Designing a minibinder against SarZ

The target is the HTH-type transcriptional regulator SarZ, or possibly one domain of it: MNLFDLTGYLVNRTDVKITNYFSKCLKPYQITPEQWAIICVLDEKKMTQKELSSSIDRNQTTVVRMVNLLEKKCIVSKEYNADDKRSHFIKLTKKGQQLQSELIPVVLDAHRRVTEGLSEEDLKQIQFYLNKLYQNVNKHLF

The starting design was this 86-residue minibinder: GAEENNRRFEEGMAAIRATRKYLADNESGDSGALAKLALRDFDEAKPEFDENVSDMKDPDELFDQQQLFAERMQLALMVLKAYIAQ

In silico complex, binder last:
């Protein structure tokens, strides 16, 4: 096993555990962490599914499924795109906006618990290293 | 319909079972310490996932969650498969 393989594994296993924890925190609201990511980036604007895909770093097939689930819950709505009939704008409904406001403190508290025992300097260093890994992949693979 | 939803549910469950089986099949051979670690991580994460989705009623949502969980574990497994296959 080379060192790079261990680093990738550690990042992935940490993501699995953090996602499980956020899922637990969001379960009373019937929202998954992936659905929350969409709610968060939409905020007070509208976005195409392609723009959502880029914003949350997920392929369009996955984003389509997530949007459809959120539409079923009346959290988002699709708006006609006069400029491109093959795509829709996605926006939060009034229910979605209210849910976003309700969930912000829940997510912030969950983040605080996940980062417990880490200083602000620690968090900046983690962010720096993770961003460097992210940029290396983008620089060398595209 | 209901039949398609049942098929999607089983497809999601099959992906999760296949991931665990692969880890278990490689733990005791020339798989090394990393395969054992990944299996322990899977066995710790899976019950947490199960509890999180235990009351999820929408078959499409449950399927989506099963696929996402399997994909996350498979990314870790991609690293291990390269190691184990050498």
């Amino acid at each position: 096993m080379n060192l790079f393989d261990l680093t990738g594994y550690l990042v992935n296993r940490t993501d699995v555990k953090i996602t499980n924890y956020f899922s637990k925190c969001l379960k009373p609201y019937q929202i998954t962490p992936e659905q929350w990511a969409i709610i968060c980036v939409l905020d007070e604007k509208k976005m195409t599914q392609k723009e959502l895909s880029s914003s949350i770093d997920r392929n369009q097939t996955t984003v389509v499924r997530m949007v459809n689930l959120l539409e079923k819950k009346c959290i988002v709505s699709k708006e006609y795109n006069a400029d491109d009939k093959r795509s829709h704008f996605i926006k939060l409904t009034k229910k979605g906006q209210q849910l976003q406001s309700e969930l912000i403190p829940v997510v912030l508290d969950a983040h605080r618990r996940v980062t417990e025992g880490l200083s602000e300097e620690d968090l900046k260093q983690i962010q720096f290293y993770l961003n460097k890994l992210y940029q290396n992949v983008n620089k060398h693979l595209f | 319909g209901a039949e398609e939803n049942n098929r999607r549910f089983e497809e999601g469950m099959a992906a999760i079972r296949a991931t665990r089986k692969y880890l278990a099949d490689n733990e005791s051979g020339d798989s090394g310490a990393l395969a054992k670690l990944a299996l322990r991580d899977f066995d710790e994460a899976k019950p947490e996932f199960d509890e999180n989705v235990s009351d999820m009623k929408d078959p499409d949502e449950l399927f989506d969650q099963q696929q996402l969980f399997a994909e996350r574990m498979q990314l870790a497994l991609m690293v291990l498969k390269a190691y184990i296959a050498q």

The site was largely helical. The binder's helix 2 ran past the target's Y9, R13, K17, N20 and K27, a loop reached the target's K72, and helix 3 met the target's N12, D15, V16, E34, Q35, R65, L69 and K73. All structures and outcomes here were computed, with designs judged at the predicted interface, and none was measured. Each trial made edits to the binder in the best design so far, called the reference, and was compared with it.

Trial 1. The edits were A38→V in helix 2 and Y83→F in helix 3. A38 had only grazed the target's Y9, and Y83 had rested on its M1. The variant came out ahead in the prediction and became the reference, carrying both edits forward. V38 packed against Y9, while F83 made no steady contact. A branched hydrocarbon covering more of the tyrosine ring is a plausible reason, though the edits were not separated.

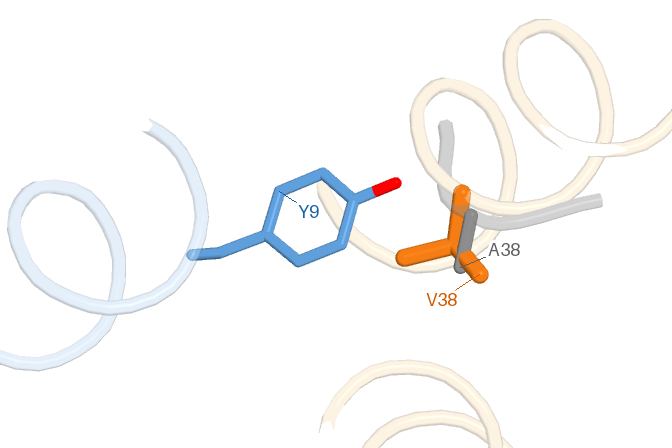
A38→V beside the target's Y9, with the old side chain gray, the new one orange and target residues blue. Throughout, dashed lines are the polar contacts of just the one model drawn; the discussion ignores those that don't recur across predictions.

Trial 2. D58→M replaced a loop residue salt-bridged to the target's K72, and F69→S a helix 3 residue that brushed its V16 and N20. Predicted binding was far weaker. No reliable pose emerged, so new contacts could not be read. Methionine cannot pair with lysine's charge, and losing phenylalanine may have loosened the binder's own core.

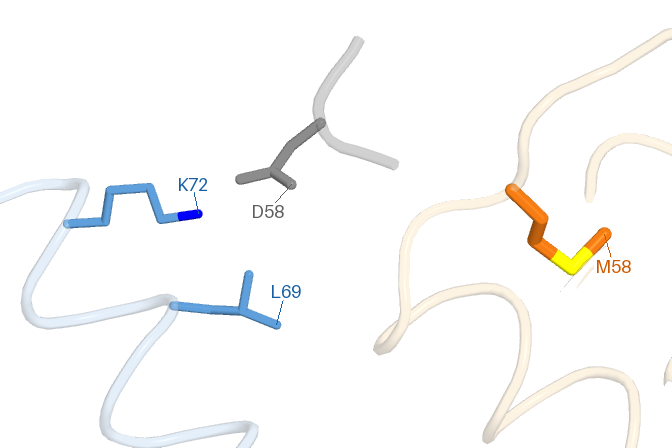
D58→M near the target's L69 and K72, with the variant laid onto the earlier design's pose.

Trial 3. R40→H and N52→W both lay in helix 2. R40 had sat near the like charge of the target's R13. N52 had hydrogen-bonded to the backbone of the target's N20 and packed on S23 and K24. This pair fell far behind in the prediction. H40 had no steady partner. W52 lay against the target's S23, K27 and T32 and made a backbone hydrogen bond to K27, but the bond to N20 was gone, as were the binder's A45 hydrogen bond to N20 and E51 salt bridge to K27. The bulky ring probably disturbed a close polar fit.

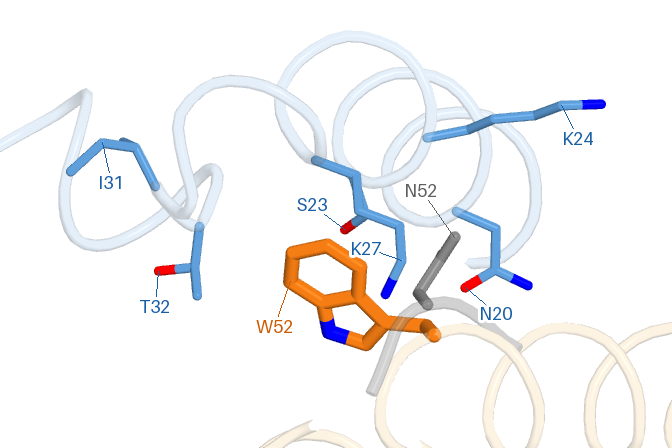
N52→W among the target's N20, S23, K24, K27, I31 and T32.

Trial 4. D41→W in helix 2 accompanied L75→E in helix 3. D41 had packed on the target's Y9 and R13, hydrogen-bonding to the first and salt-bridging to the second, and L75 had packed on its N12. The result was much weaker predicted binding. W41 spread over the target's Y9, R13, V16 and K17 without either polar bond, and E75 barely reached G8 and N12. Broader packing apparently could not repay the lost bonds, though E75 may share the blame.

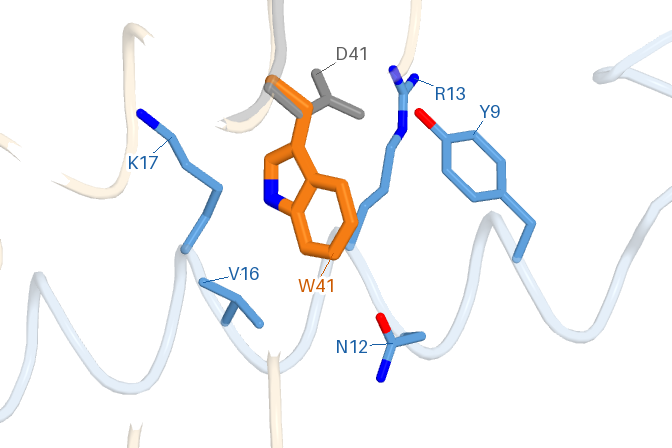
D41→W with the target's Y9, N12, R13, V16 and K17.

Trial 5. N52→Q lengthened the amide bonded to the target's N20 backbone, and Q67→M replaced a helix 3 residue hydrogen-bonded to its R65. In the prediction, the variant trailed by a wide margin. Q52 kept only packing on S23, and M67 merely leaned on R65. Each site had lost a hydrogen bond, and at 52 one extra methylene likely put the amide out of register.

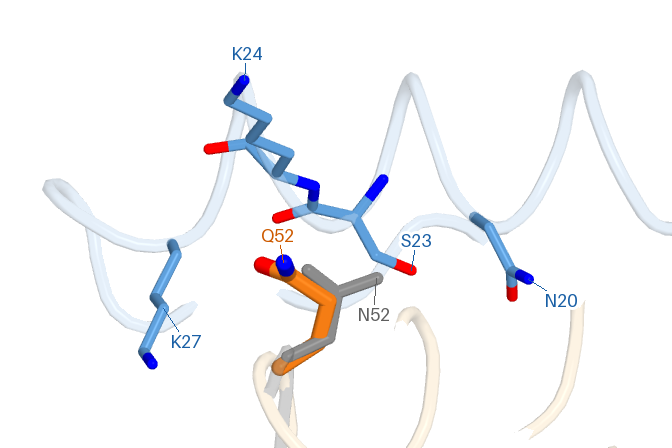
N52→Q near the target's N20, S23, K24 and K27.

Trial 6. L37→W and V38→F enlarged neighboring helix 2 residues that both packed on the target's Y9. Predicted binding was weaker. Both new rings hardly touched Y9, although the binder's A76 picked up packing there and F83 reached the target's M1. The space beside the tyrosine seemed to suit aliphatic side chains better than two large aromatics.

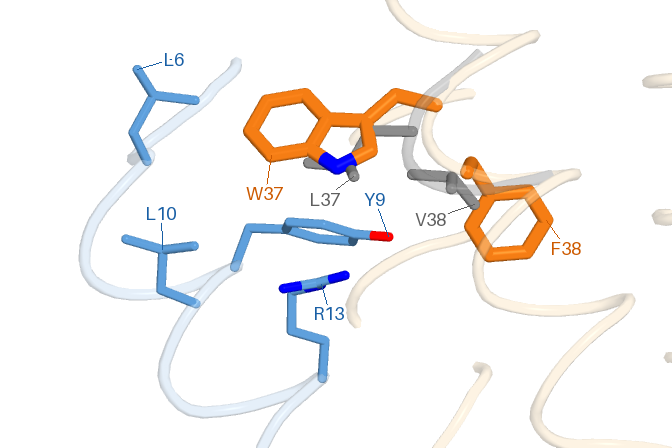
L37→W and V38→F near the target's L6, Y9, L10 and R13.

Trial 7. In helix 2, L34→F changed a residue resting on the target's M1, and A45→T one with a backbone hydrogen bond to its N20. The prediction was about level, so neither edit was kept. F34 added packing on the target's Y9, and T45 on its V16 and K17, with the earlier contacts intact. These additions do not explain the lack of gain.

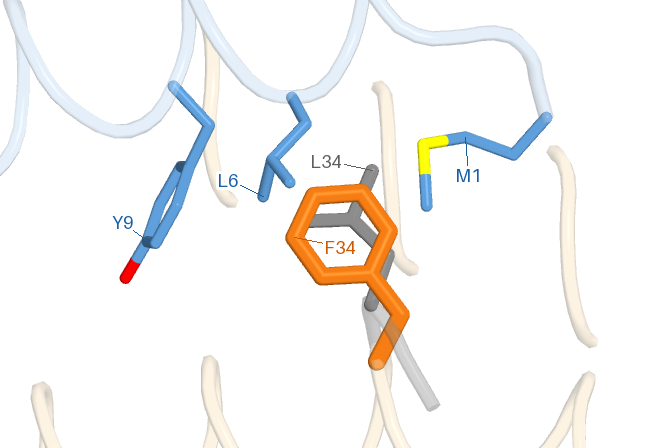
L34→F beside the target's M1, L6 and Y9.

Trial 8. D41→N neutralized the acid bonded to the target's Y9 and R13. E61→D shortened a helix 3 residue that hydrogen-bonded to the target's Q35, packed on L69 and salt-bridged to K73. The design came out far behind in the prediction. N41 retained packing but neither polar bond, while D61 retained both its bonds but left L69. The binder's E44 and E51 also lost their salt bridges. As tryptophan had lost the same bonds at 41, the carboxylate there probably mattered.

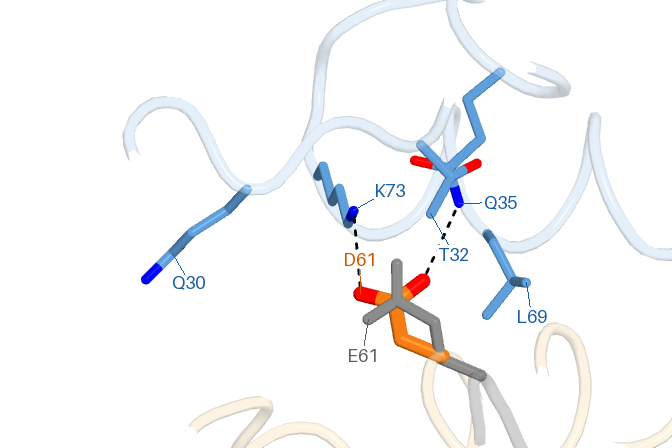
E61→D with the target's Q30, T32, Q35, L69 and K73.

Trial 9. The edits were T19→E in helix 1 and V79→F in helix 3, where neither old residue had touched the target steadily. Predicted binding was stronger, and this variant became the reference with both edits. E19 still had no partner, but F79 packed on the target's G8, Y9 and N12. The binder's D30 also reached the target's M1, while its R72 lost a salt bridge to the target's E34. Glycine leaves room on a helix surface, and the ring plausibly filled it, though an indirect effect of E19 cannot be excluded.

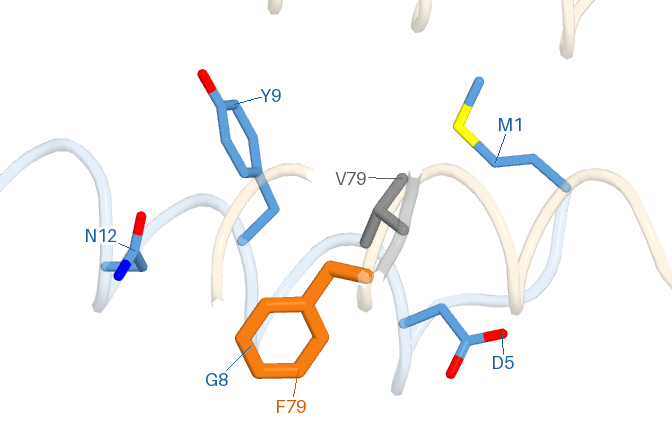
V79→F near the target's M1, D5, G8, Y9 and N12.

Trial 10. L34→A trimmed a residue that now only skimmed the target's L6 and Y9. E61→F replaced the acid that engaged its Q35, L69 and K73. The prediction put this variant behind. A34 touched the target's L3, and F61 packed on its T32, Q35, M66 and L69 but formed no polar bonds. The binder's D58 also lost its salt bridge to K72. Nonpolar bulk was probably a poor exchange beside two lysines.

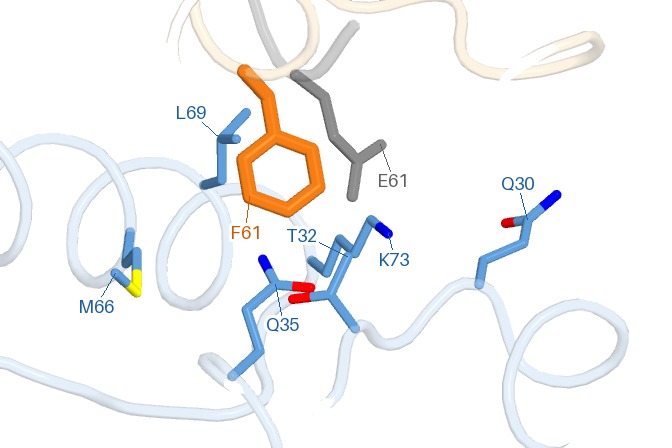
E61→F among the target's Q30, T32, Q35, M66, L69 and K73.

Trial 11. D58→L and F69→Y revisited the loop acid paired with the target's K72 and the ring at the edge of its V16 and N20. Predicted binding weakened sharply. The pose shifted, and neither new residue held a target contact. Losing the salt bridge would fit both this trial and trial 2, but so would a need for phenylalanine at 69, since the positions changed together each time.

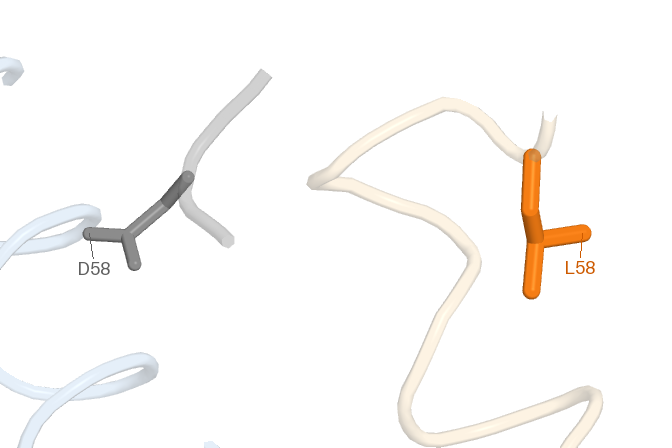
D58→L, with the old binder laid onto the new pose and no target residue close enough to draw.

Trial 12. E51→Q and N52→P altered adjacent helix 2 residues. E51 had made a salt bridge and a backbone hydrogen bond to the target's K27, and N52 had engaged its N20, S23 and K24. The variant finished far behind in the prediction. Neither replacement kept a steady contact, and the binder's E48 lost its hydrogen bond to N20. Proline lacks a backbone NH and may have distorted the helix, while glutamine removed the charge facing K27.

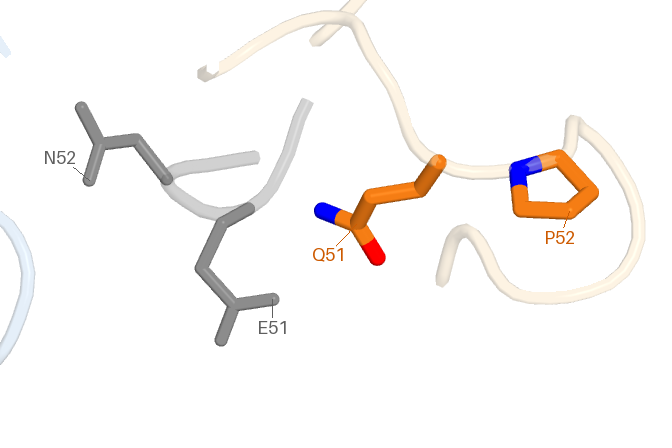
N52→P and E51→Q, with the old binder laid onto the new pose and no target residue close enough to draw.

Trial 13. F79→L and F83→Y changed two helix 3 rings. F79 had packed on the target's G8, Y9 and N12, and F83, in this reference, on its M1, N2 and D5. Predicted binding was essentially unchanged, and the reference stayed. L79 only grazed the same residues, and Y83 had no steady contact. Why the lost packing cost so little is unclear.

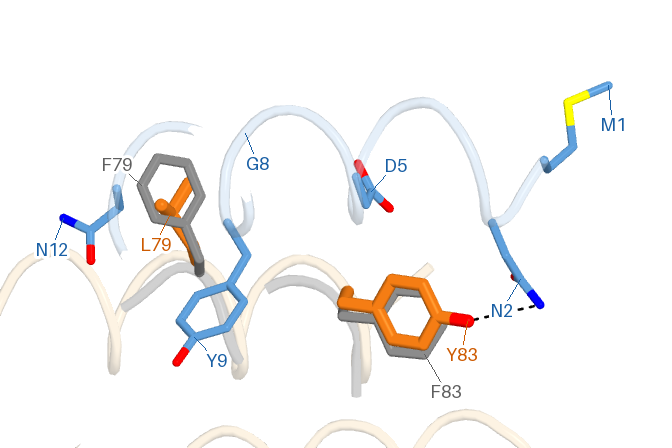
F79→L and F83→Y near the target's M1, N2, D5, G8, Y9 and N12.

Trial 14. S54→Q replaced a helix 2 residue hydrogen-bonded to the target's K27. R72→H replaced a helix 3 residue that salt-bridged to the target's D15, packed on D15 and V16, made a backbone hydrogen bond to N12 and sat near the positive R58. The prediction showed little difference, and neither edit was kept. Q54 scarcely touched K27. H72 preserved the packing and backbone bond and hydrogen-bonded to D15. Relief from repulsion by R58 may have offset the losses.

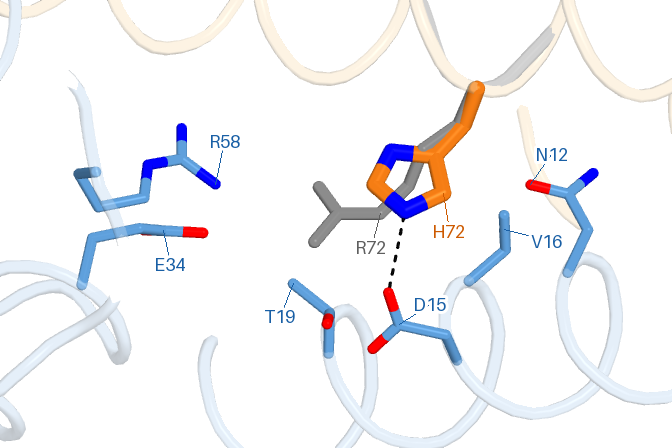
R72→H with the target's N12, D15, V16, T19, E34 and R58.

Trial 15. E44→Y changed a helix 2 acid salt-bridged to the target's K17, and F79→L the ring over its G8, Y9 and N12. The variant roughly tied with the reference in the prediction and was not adopted. Both new side chains made only glancing contact. The bridge from 44 may have been dispensable because the binder's E48 also paired with K17.

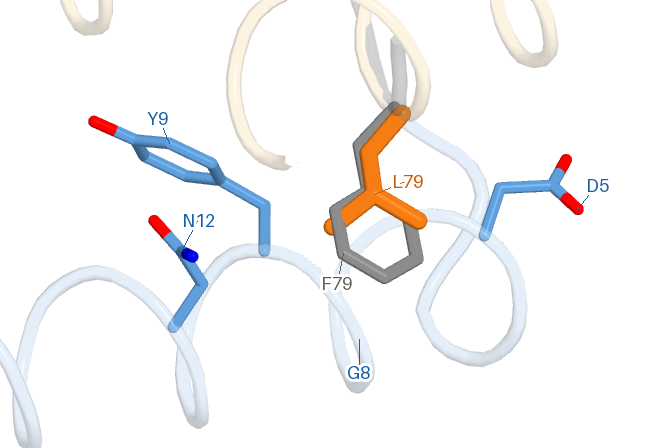
F79→L beside the target's D5, G8, Y9 and N12.

Trial 16. N5→D and R20→I lay in helix 1, where neither residue had a steady target contact. Predicted binding stayed about the same, and the reference was retained. The replacements made no steady contacts either, which likely explains the tolerance, although the binder's L37 slipped off the target's Y9.

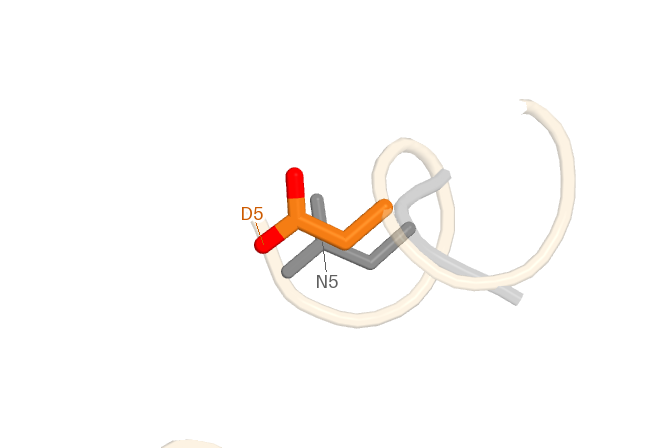
N5→D, with no target residue close enough to draw.

Trial 17. N52→E replaced the amide bonded to the target's N20 backbone. Q86→N shortened the binder's terminal residue, which had hydrogen-bonded to the target's N2 and D5. Predicted binding was much weaker. E52 packed on the target's S23 and K24 and bonded to the K24 backbone instead, while N86 barely reached N2. The binder's E48 and E51 lost bonds to N20 and K27. Like the tryptophan, glutamine and proline variants, this one lacked the bond from 52 to N20, suggesting that it anchored the region, though a second edit was always present.

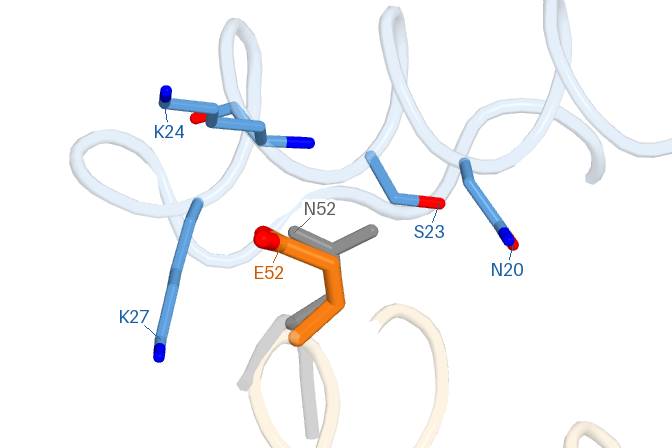
N52→E near the target's N20, S23, K24 and K27.

Trial 18. M73→W changed a helix 3 residue packed on the target's V16, and F79→L the ring covering its G8, Y9 and N12. This design came out behind in the prediction. W73 only brushed Y9 and V16, L79 packed on G8 alone, and the binder's R72 lost its backbone bond to N12. Since L79 had been tolerated in other pairings, a poorly fitting tryptophan was the likelier cause.

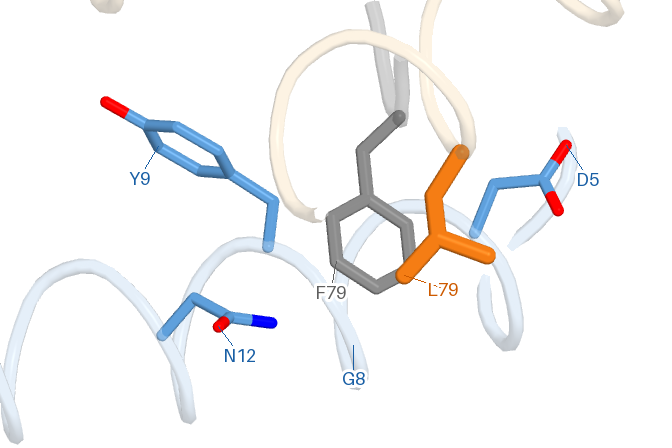
F79→L with the target's D5, G8, Y9 and N12.

The best design came from trial 9 and carried T19→E, A38→V, V79→F and Y83→F. It had a confidently modelled interface and came out far ahead of the start in the prediction: GAEENNRRFEEGMAAIRAERKYLADNESGDSGALAKLVLRDFDEAKPEFDENVSDMKDPDELFDQQQLFAERMQLALMFLKAFIAQ

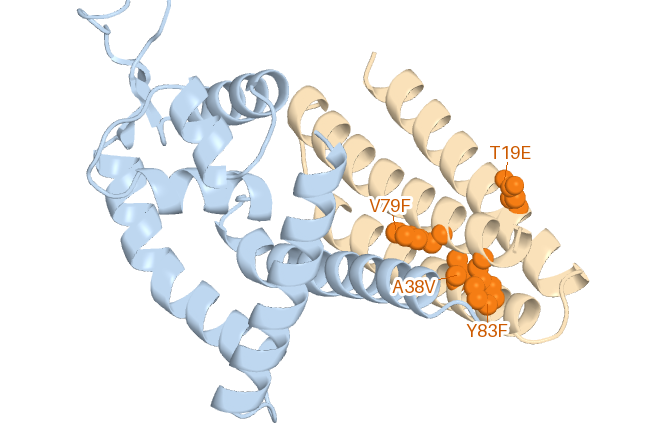
The final complex, with the target pale blue, the binder pale orange and side chains that differ from the start as orange spheres.

Against SarZ, the predictions favor a polar network beside a snug nonpolar patch, although paired edits make each assignment an inference. The clearest preferences were for asparagine at binder position 52, bonded to the target's N20 backbone, and aspartate at 41, bonded to its Y9 and R13. Acids at 58 and 61, facing the target's K72 and K73, also seem worth keeping, as does the binder's F69.

Around the target's G8, Y9 and V16, the predictions favor moderate aliphatic side chains at binder positions 37 and 38, methionine at 73, and phenylalanine or leucine at 79. Positions 5, 20, 44, 45, 54, 72 and 83 tolerated the replacements tried. They disfavor trading well-placed polar bonds for bulk, lengthening the side chain at 52 or putting proline there, and crowding large rings into 37, 38, 41 or 73.